Target, TERF1-interacting nuclear factor 2 N-terminal domain-containing protein from Eupercaria: MMEVQQDESRMTSAVDASVWPDVDPRPLGLEDPWRLRVAAARVFSIVKNRDVGRFERAVGFLEATHRLLPGLVASIKHMKITFGLKTLSQREMFLMRKNHLDFKTLAQALAMNKDKLEYYVANQMEEQYGERYAQKVEDRLLHYLQELEAALPGD

Starting nanobody, numbered sequentially along the chain: QVQLQESGGGLVQPGGSLRLSCSASGSTFSSYSMGWYRQALGKQRELVANIDSSGVTYYIDSVKGRFTISRDNAKNMVYLQMNSLKPEDTAVYFCNADDESSPVLSLDDDYWGQGTQVTVSS

The predicted pose of the binder on its target:
Amino acid sequence: MMEVQQDESRMTSAVDASVWPDVDPRPLGLEDPWRLRVAAARVFSIVKNRDVGRFERAVGFLEATHRLLPGLVASIKHMKITFGLKTLSQREMFLMRKNHLDFKTLAQALAMNKDKLEYYVANQMEEQYGERYAQKVEDRLLHYLQELEAALPGD
Amino acid sequence: QVQLQESGGGLVQPGGSLRLSCSASGSTFSSYSMGWYRQALGKQRELVANIDSSGVTYYIDSVKGRFTISRDNAKNMVYLQMNSLKPEDTAVYFCNADDESSPVLSLDDDYWGQGTQVTVSS
Repeated sequence: MMEVQQDESRMTSAVDASVWPDVDPRPLGLEDPWRLRVAAARVFSIVKNRDVGRFERAVGFLEATHRLLPGLVASIKHMKITFGLKTLSQREMFLMRKNHLDFKTLAQALAMNKDKLEYYVANQMEEQYGERYAQKVEDRLLHYLQELEAALPGD
Repeated sequence: QVQLQESGGGLVQPGGSLRLSCSASGSTFSSYSMGWYRQALGKQRELVANIDSSGVTYYIDSVKGRFTISRDNAKNMVYLQMNSLKPEDTAVYFCNADDESSPVLSLDDDYWGQGTQVTVSS
């Protein structure tokens, strides 16, 4: 069967590790470091491609590897990556809950000025939690994955 | 509020050494993770080394064994000792401070210095 069209939304390419089927139901473990490396590559690809619908898989990976290697990075760094992934996947609801003090004050001012609220939603929220934020999450994830690679057995 | 100032960059021959310094202003320095990043011309910025608030260090593979990060919380200083320098180490080096007091990730929970140029050429 020839795949002559290059519709990236439908492509199932064997060379794209981020789209390999996850058919192995076993929990991730240190006894199979190749599975961990494949999963890490898939997680990084999900985040690098801004595939926010799959970010929960990245959160699951972080939780699983933190359980396996709780000293891999400082606990606070792990929490910040998880926060960033969740924020990007469920943006508006999660942001309101996590920034409630600052947001409460801002929302009160914005509710008193409709034009400011519309501007904030369209522009300030995107600036704070848009591509710059996504890149920051990606960079922190990369650091985490580099620590993980360094902690896995060679070869 | 943290302000970061780098120093110690310069021109050096391959195999040489440099020591970068970063002074931090602010009473909460000891709660920050401190790092060095570098950006070569036409490339994205990359992490080089990090030292967290507990003194735990990290290095990327290309600098392990050659670079040493350290901190002095009494002087609010972080250092990067760079030995056995190679032409591929040529970049602008940036100091970074990241607040470890909160699990919230925000755009403004870290601070950056202005950068210092390191050039390794024969």

All structures and outcomes described here were computed, and none was measured experimentally.

## Variant 1: L105M and D110E

In the binder's CDR3, L105 packed against target K80, Y133, K136, V137 and R140, with a backbone hydrogen bond to Y133, while D110 formed a salt bridge with target K136. The variant was predicted to bind more tightly than the starting design and became the parent sequence. M105 kept leucine's contacts, whereas E110 only brushed K136 and R140. Flexible methionine may have fitted better, but the contacts did not explain the gain.

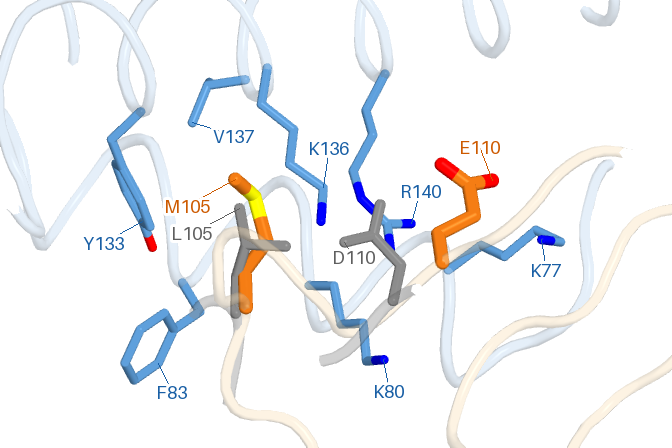
L105M and D110E near target K80, Y133, K136 and R140, with old side chains gray, new ones orange and target residues blue. In every panel, a dashed line is a polar contact in that particular model; the text goes by what most predictions agree on, which may be fewer bonds.

## Variant 2: D98E and D109E

Both CDR3 aspartates formed salt bridges, D98 with target K77, K80 and R140, and D109 with K80, K136 and R140. Lengthening them yielded a far weaker predicted grip than the parent sequence had. No reliable pose emerged. Since charge was preserved, this basic patch may require precisely placed carboxylates.

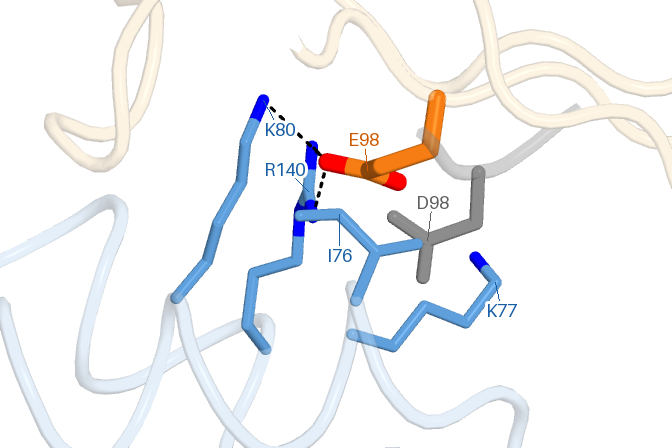
D98E near target K77, K80 and R140.

## Variant 3: S33N and L107T

Binder S33, in CDR1, had no stable contact. L107, in CDR3, lay against target R132 and Y133 and hydrogen-bonded to K136 through the backbone. The prediction was a large affinity loss. N33 reached target I76, but T107 only grazed K136, probably being too short to replace leucine's packing.

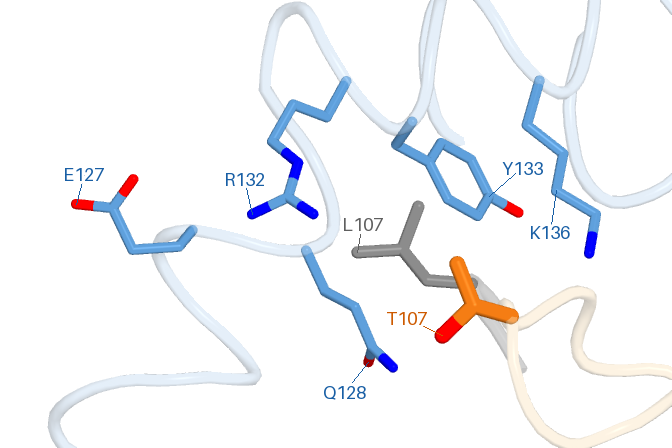
L107T near target R132, Y133 and K136.

## Variant 4: V104N and S106D

In CDR3, V104 rested on target F83 and S106 made a backbone hydrogen bond to target K136. With these mutations, modelled affinity was severely compromised. The binder could not be placed with confidence. Asparagine may have suited the aromatic surface poorly, or aspartate may have disturbed the loop.

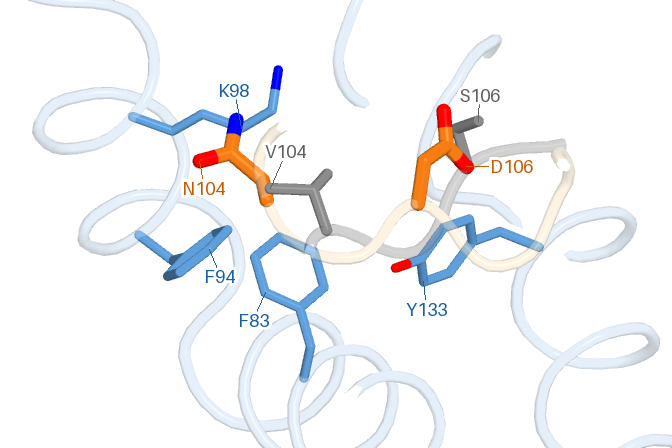
V104N and S106D, laid onto the parent sequence's pose, near target F83 and Y133.

## Variant 5: N96Y and D108E

These CDR3 residues were peripheral, N96 just touching target K77 and D108 just touching K136. The variant was predicted to bind more loosely than the parent sequence. Y96 skimmed target R140, E108 had no lasting contact, and binder D98 lost its salt bridge to K77 as the pose shifted. Added bulk may have displaced the loop.

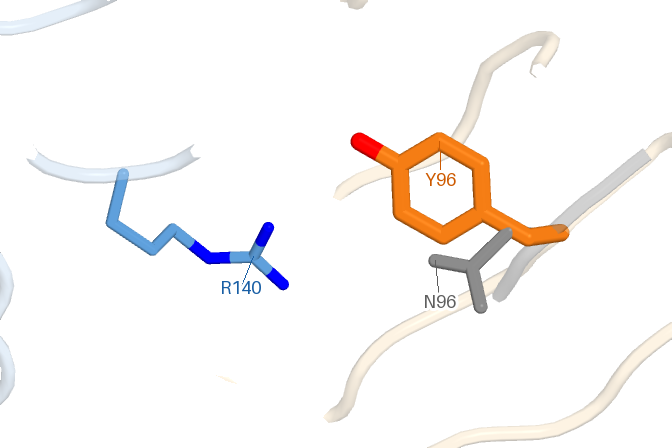
N96Y near target R140, with the old binder laid onto the new pose.

## Variant 6: D109T and E110Y

Binder D109 paired with target K80, K136 and R140, while neighboring E110 lightly touched the latter two. The mutations yielded a binder expected to hold the target far less firmly. Its pose was unresolved. Removing negative charge beside a basic surface was the likely cost.

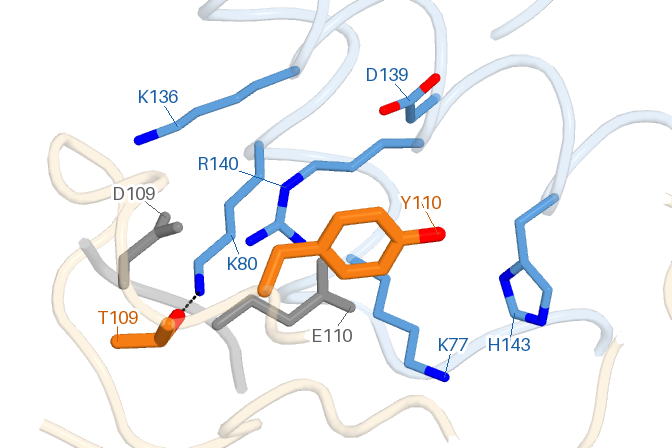
D109T and E110Y near target K80, K136 and R140.

## Variant 7: V104I and M105W

Binder V104 contacted target F83, and M105 sat among K80, Y133, K136, V137 and R140. The model indicated an affinity loss. I104 added target M79 and K80, while W105 kept the backbone bond to Y133 but packed on target F94 instead. In the shifted pose, target K80 gained hydrogen bonds to binder S102, P103 and S106 but lost its bonds to D98 and D99, and P103 left M79. Tryptophan was probably too large for methionine's site.

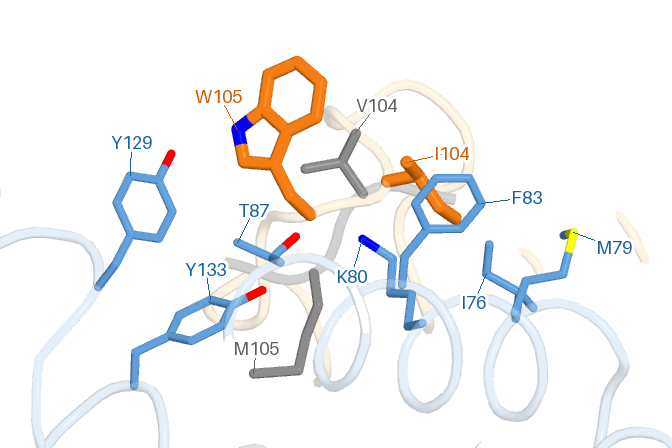
V104I and M105W near target M79, K80, F83 and Y133.

## Variant 8: V104P and L107R

Binder V104 covered target F83, while L107 packed on R132 and Y133 and bonded to K136 through the backbone. Predicted affinity fell with these mutations. P104 packed on K80 and F83, but R107 scarcely reached K136. The pose moved, bringing binder S33 onto target I76 and Y37 onto A74 and K77, while P103 left M79 and the backbone bonds of M105 and S106 disappeared. Proline may have reshaped the loop, and nearby positive charges may have repelled arginine.

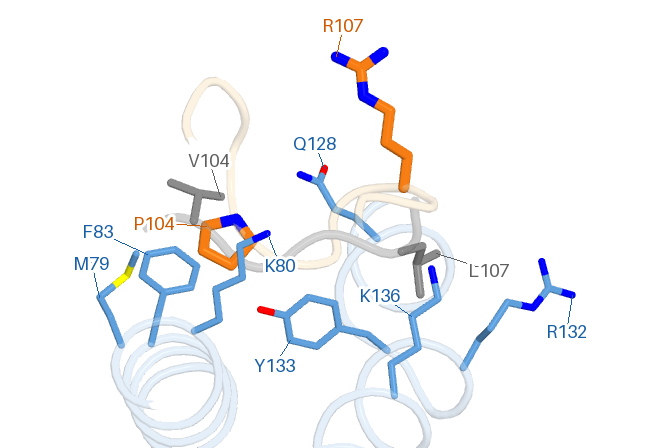
V104P and L107R near target F83, R132, Y133 and K136.

## Variant 9: P103F and M105Y

In CDR3, P103 leaned on target M79 and M105 occupied the site bordered by target Y133 and V137. The variant was predicted to be far looser than the parent sequence. No convincing pose was found. The aromatic rings may have crowded the interface, and losing proline may have relaxed the loop.

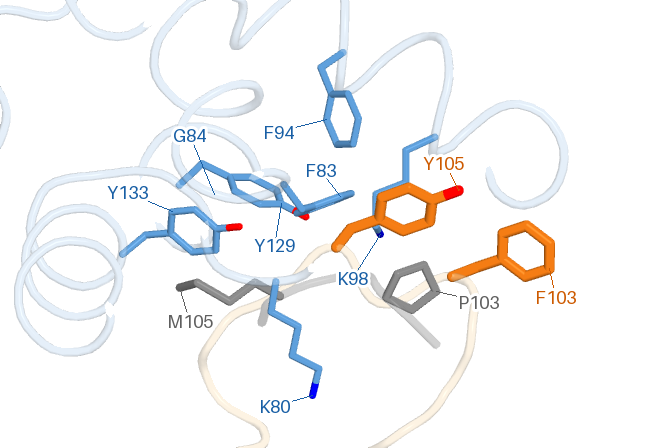
P103F and M105Y, laid onto the parent sequence's pose, near target K80, F83 and Y133.

## Variant 10: N96Y and L107V

Binder N96 had marginal contact with target K77, whereas L107 engaged R132, Y133 and K136. The pair yielded a much weaker computed grip. Placement on the target was uncertain. Valine probably lacked leucine's reach, although N96Y had also appeared in a weaker variant and may have contributed.

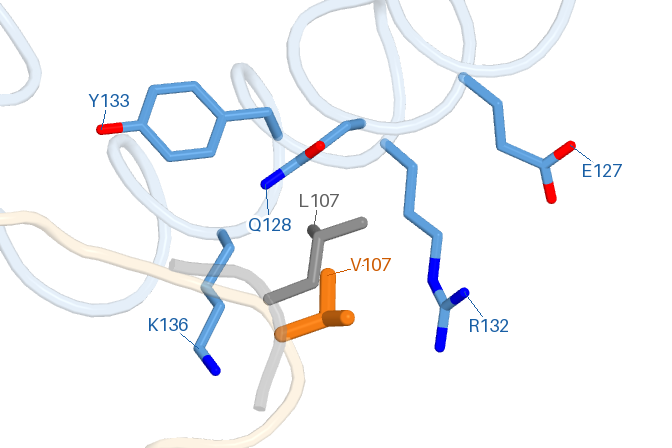
L107V near target R132, Y133 and K136.

## Variant 11: M105K and S106G

Binder M105 supplied extensive packing and a backbone bond to target Y133, and S106 a backbone bond to K136. A steep affinity loss was predicted. The complex had no dependable pose. Lysine would have placed positive charge among target K80, K136 and R140, and glycine may have made the segment too flexible.

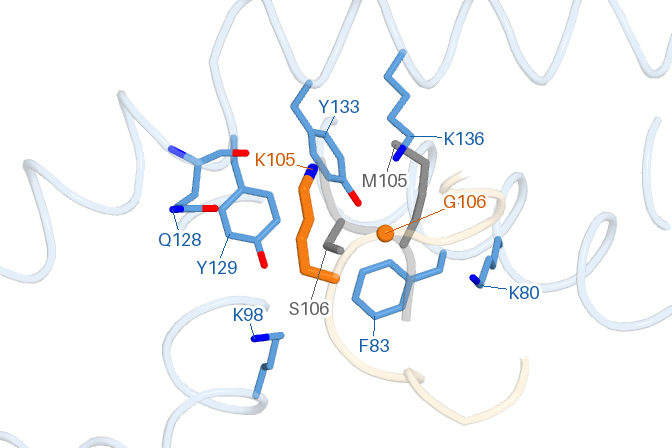
M105K and S106G, laid onto the parent sequence's pose, near target K80, Y133 and K136.

## Variant 12: V104S and L107I

Binder V104 packed on target F83, and L107 on R132 and Y133 beside its backbone bond to K136. Once both were mutated, expected affinity dropped sharply. The binder adopted a different pose, with S104 grazing target K136 and I107 grazing K77. Serine offered little nonpolar surface, and isoleucine's branching near the backbone may have prevented it from fitting like leucine.

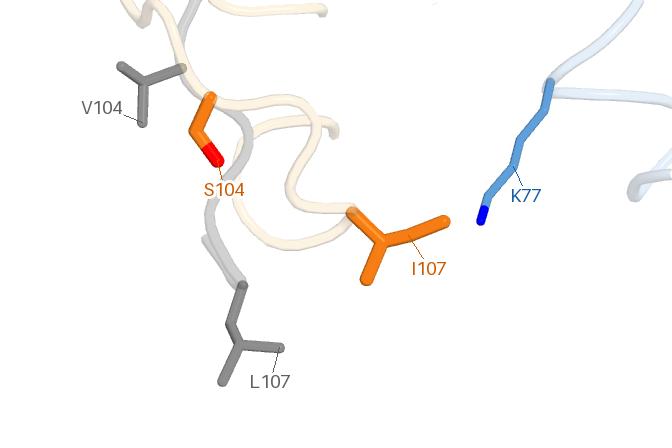
V104S and L107I, with the old binder laid onto the new pose and target K77 drawn.

## Variant 13: S106L and D109Q

Both binder residues engaged target K136, S106 through the backbone and D109 through a salt bridge, and D109 also paired with K80 and R140. Predicted binding was far looser than for the parent sequence. No pose was credible. Neutral glutamine could not supply those salt bridges, and leucine may have crowded the loop.

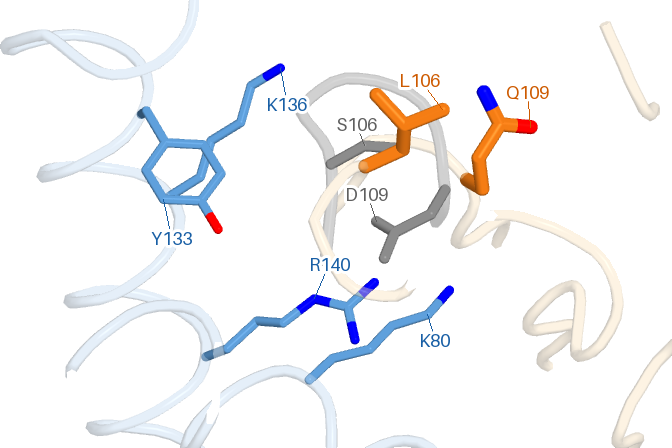
S106L and D109Q near target K80, Y133, K136 and R140.

## Variant 14: D99N and S106R

These CDR3 residues made backbone hydrogen bonds, D99 to target K80 and S106 to K136. The mutations yielded a binder predicted to grip less firmly. N99 retained its bond, but R106 merely brushed target Y133. As the pose shifted, binder V104 gained a backbone bond to K80, while D98 lost its salt bridge to K77 and D109 those to K136 and R140. Arginine's size and charge plausibly unsettled this network.

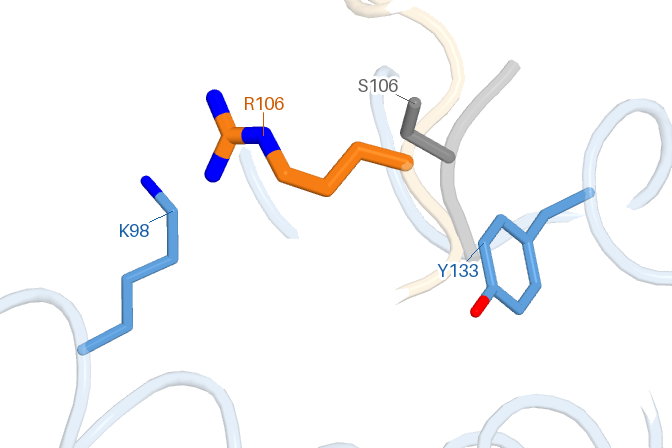
S106R near target K98 and Y133.

## Variant 15: D99Y and M105R

Binder D99 held target K80 by a backbone bond, and M105 nestled against Y133, V137 and the surrounding basic residues. The model pointed to a large affinity loss. It gave no trustworthy pose. As with lysine, positive charge at 105 probably suited these surroundings poorly, although the effect of D99Y was not separated.

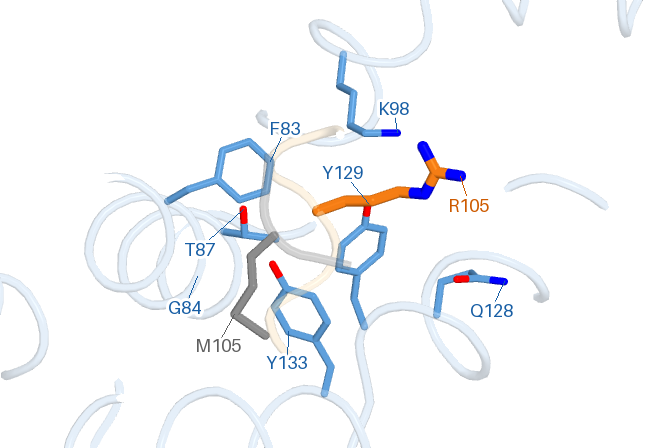
M105R, laid onto the parent sequence's pose, near target F83, Y129 and Y133.

## Variant 16: S54K and Y58R

In CDR2, S54 had no persistent contact and Y58 only skimmed target G71. With these mutations, predicted affinity improved, and the variant became the parent sequence. K54 made no steady contact, but R58 hydrogen-bonded to the backbone of target loop residues G71 and L72 and formed a salt bridge with E147. Arginine suits exposed carbonyls beside an acid, making Y58R the likelier contributor, though it was not tested alone.

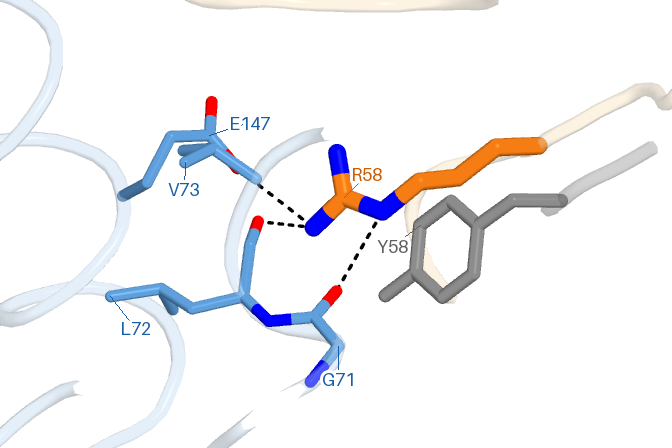
Y58R near target G71, L72 and E147.

## Variant 17: D99Y and S101R

In CDR3, D99 still made its backbone bond to target K80, and S101 had no regular partner. The variant was predicted to bind more tightly than the parent sequence and was carried forward. Y99 kept the bond, and R101 found no steady contact. Binder framework residue Q44 gained packing on target L142, while E100 left target I76. These contacts did not clearly explain the gain, but tolerance of Y99 here suggested that M105R had been the main liability in variant 15.

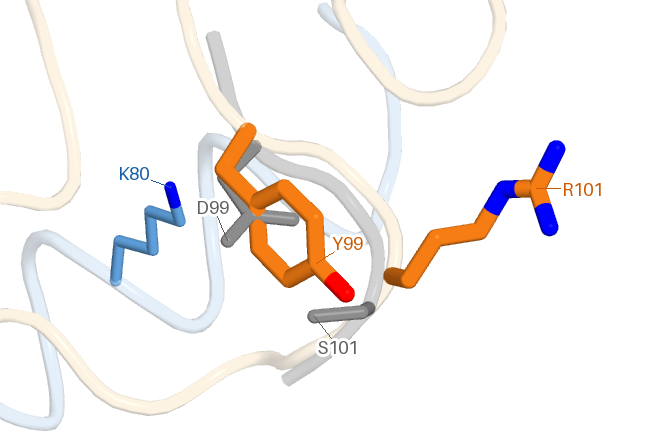
D99Y and S101R near target K80.

## The final design and the target's preferences

Variant 17 was the best overall, carrying S54K, Y58R, D99Y, S101R, L105M and D110E. Its predicted binding was far better than the starting design's, with moderate confidence in the interface.

Final sequence: QVQLQESGGGLVQPGGSLRLSCSASGSTFSSYSMGWYRQALGKQRELVANIDSKGVTRYIDSVKGRFTISRDNAKNMVYLQMNSLKPEDTAVYFCNADYERSPVMSLDDEYWGQGTQVTVSS

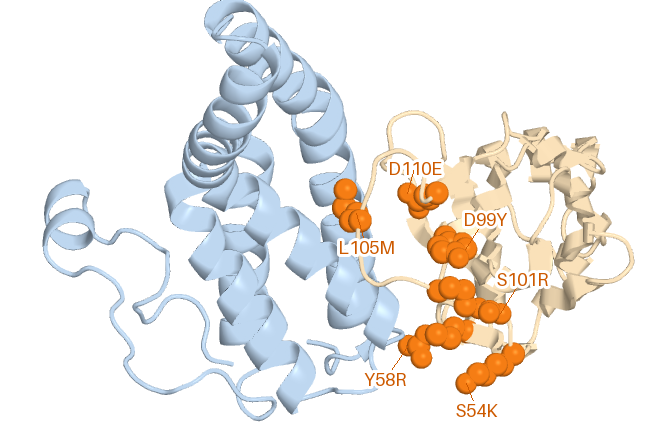
The final complex, with the target pale blue, the binder pale orange and side chains differing from the start as orange spheres.

Because mutations came in pairs, individual preferences remain inferences. The predictions favored an acidic CDR3 against the target's basic helices, with D98 and D109 pairing with the K77, K80, K136 and R140 patch. In the final model, binder E110 also packed on K136 and formed a salt bridge with R140.

They also favored closely fitted nonpolar residues: P103 on target I76 and M79, V104 on F83, methionine or leucine at 105 against Y133 and V137, and L107 on R132 and Y133. Small S106 appeared worth keeping for the backbone bond to K136, whereas position 99 kept its bond to K80 with varied side chains. Outside CDR3, arginine at 58 suited target G71, L72 and E147, while framework Y37 and Q44 packed on H143 and L142.

The predictions argued against lengthening the aspartate pair, neutralizing 109, placing aromatics at 105, introducing positive charge at 105 to 107, and replacing L107 with threonine, valine or isoleucine. Added positive charge was favored only where it met an acidic partner or had no steady target contact.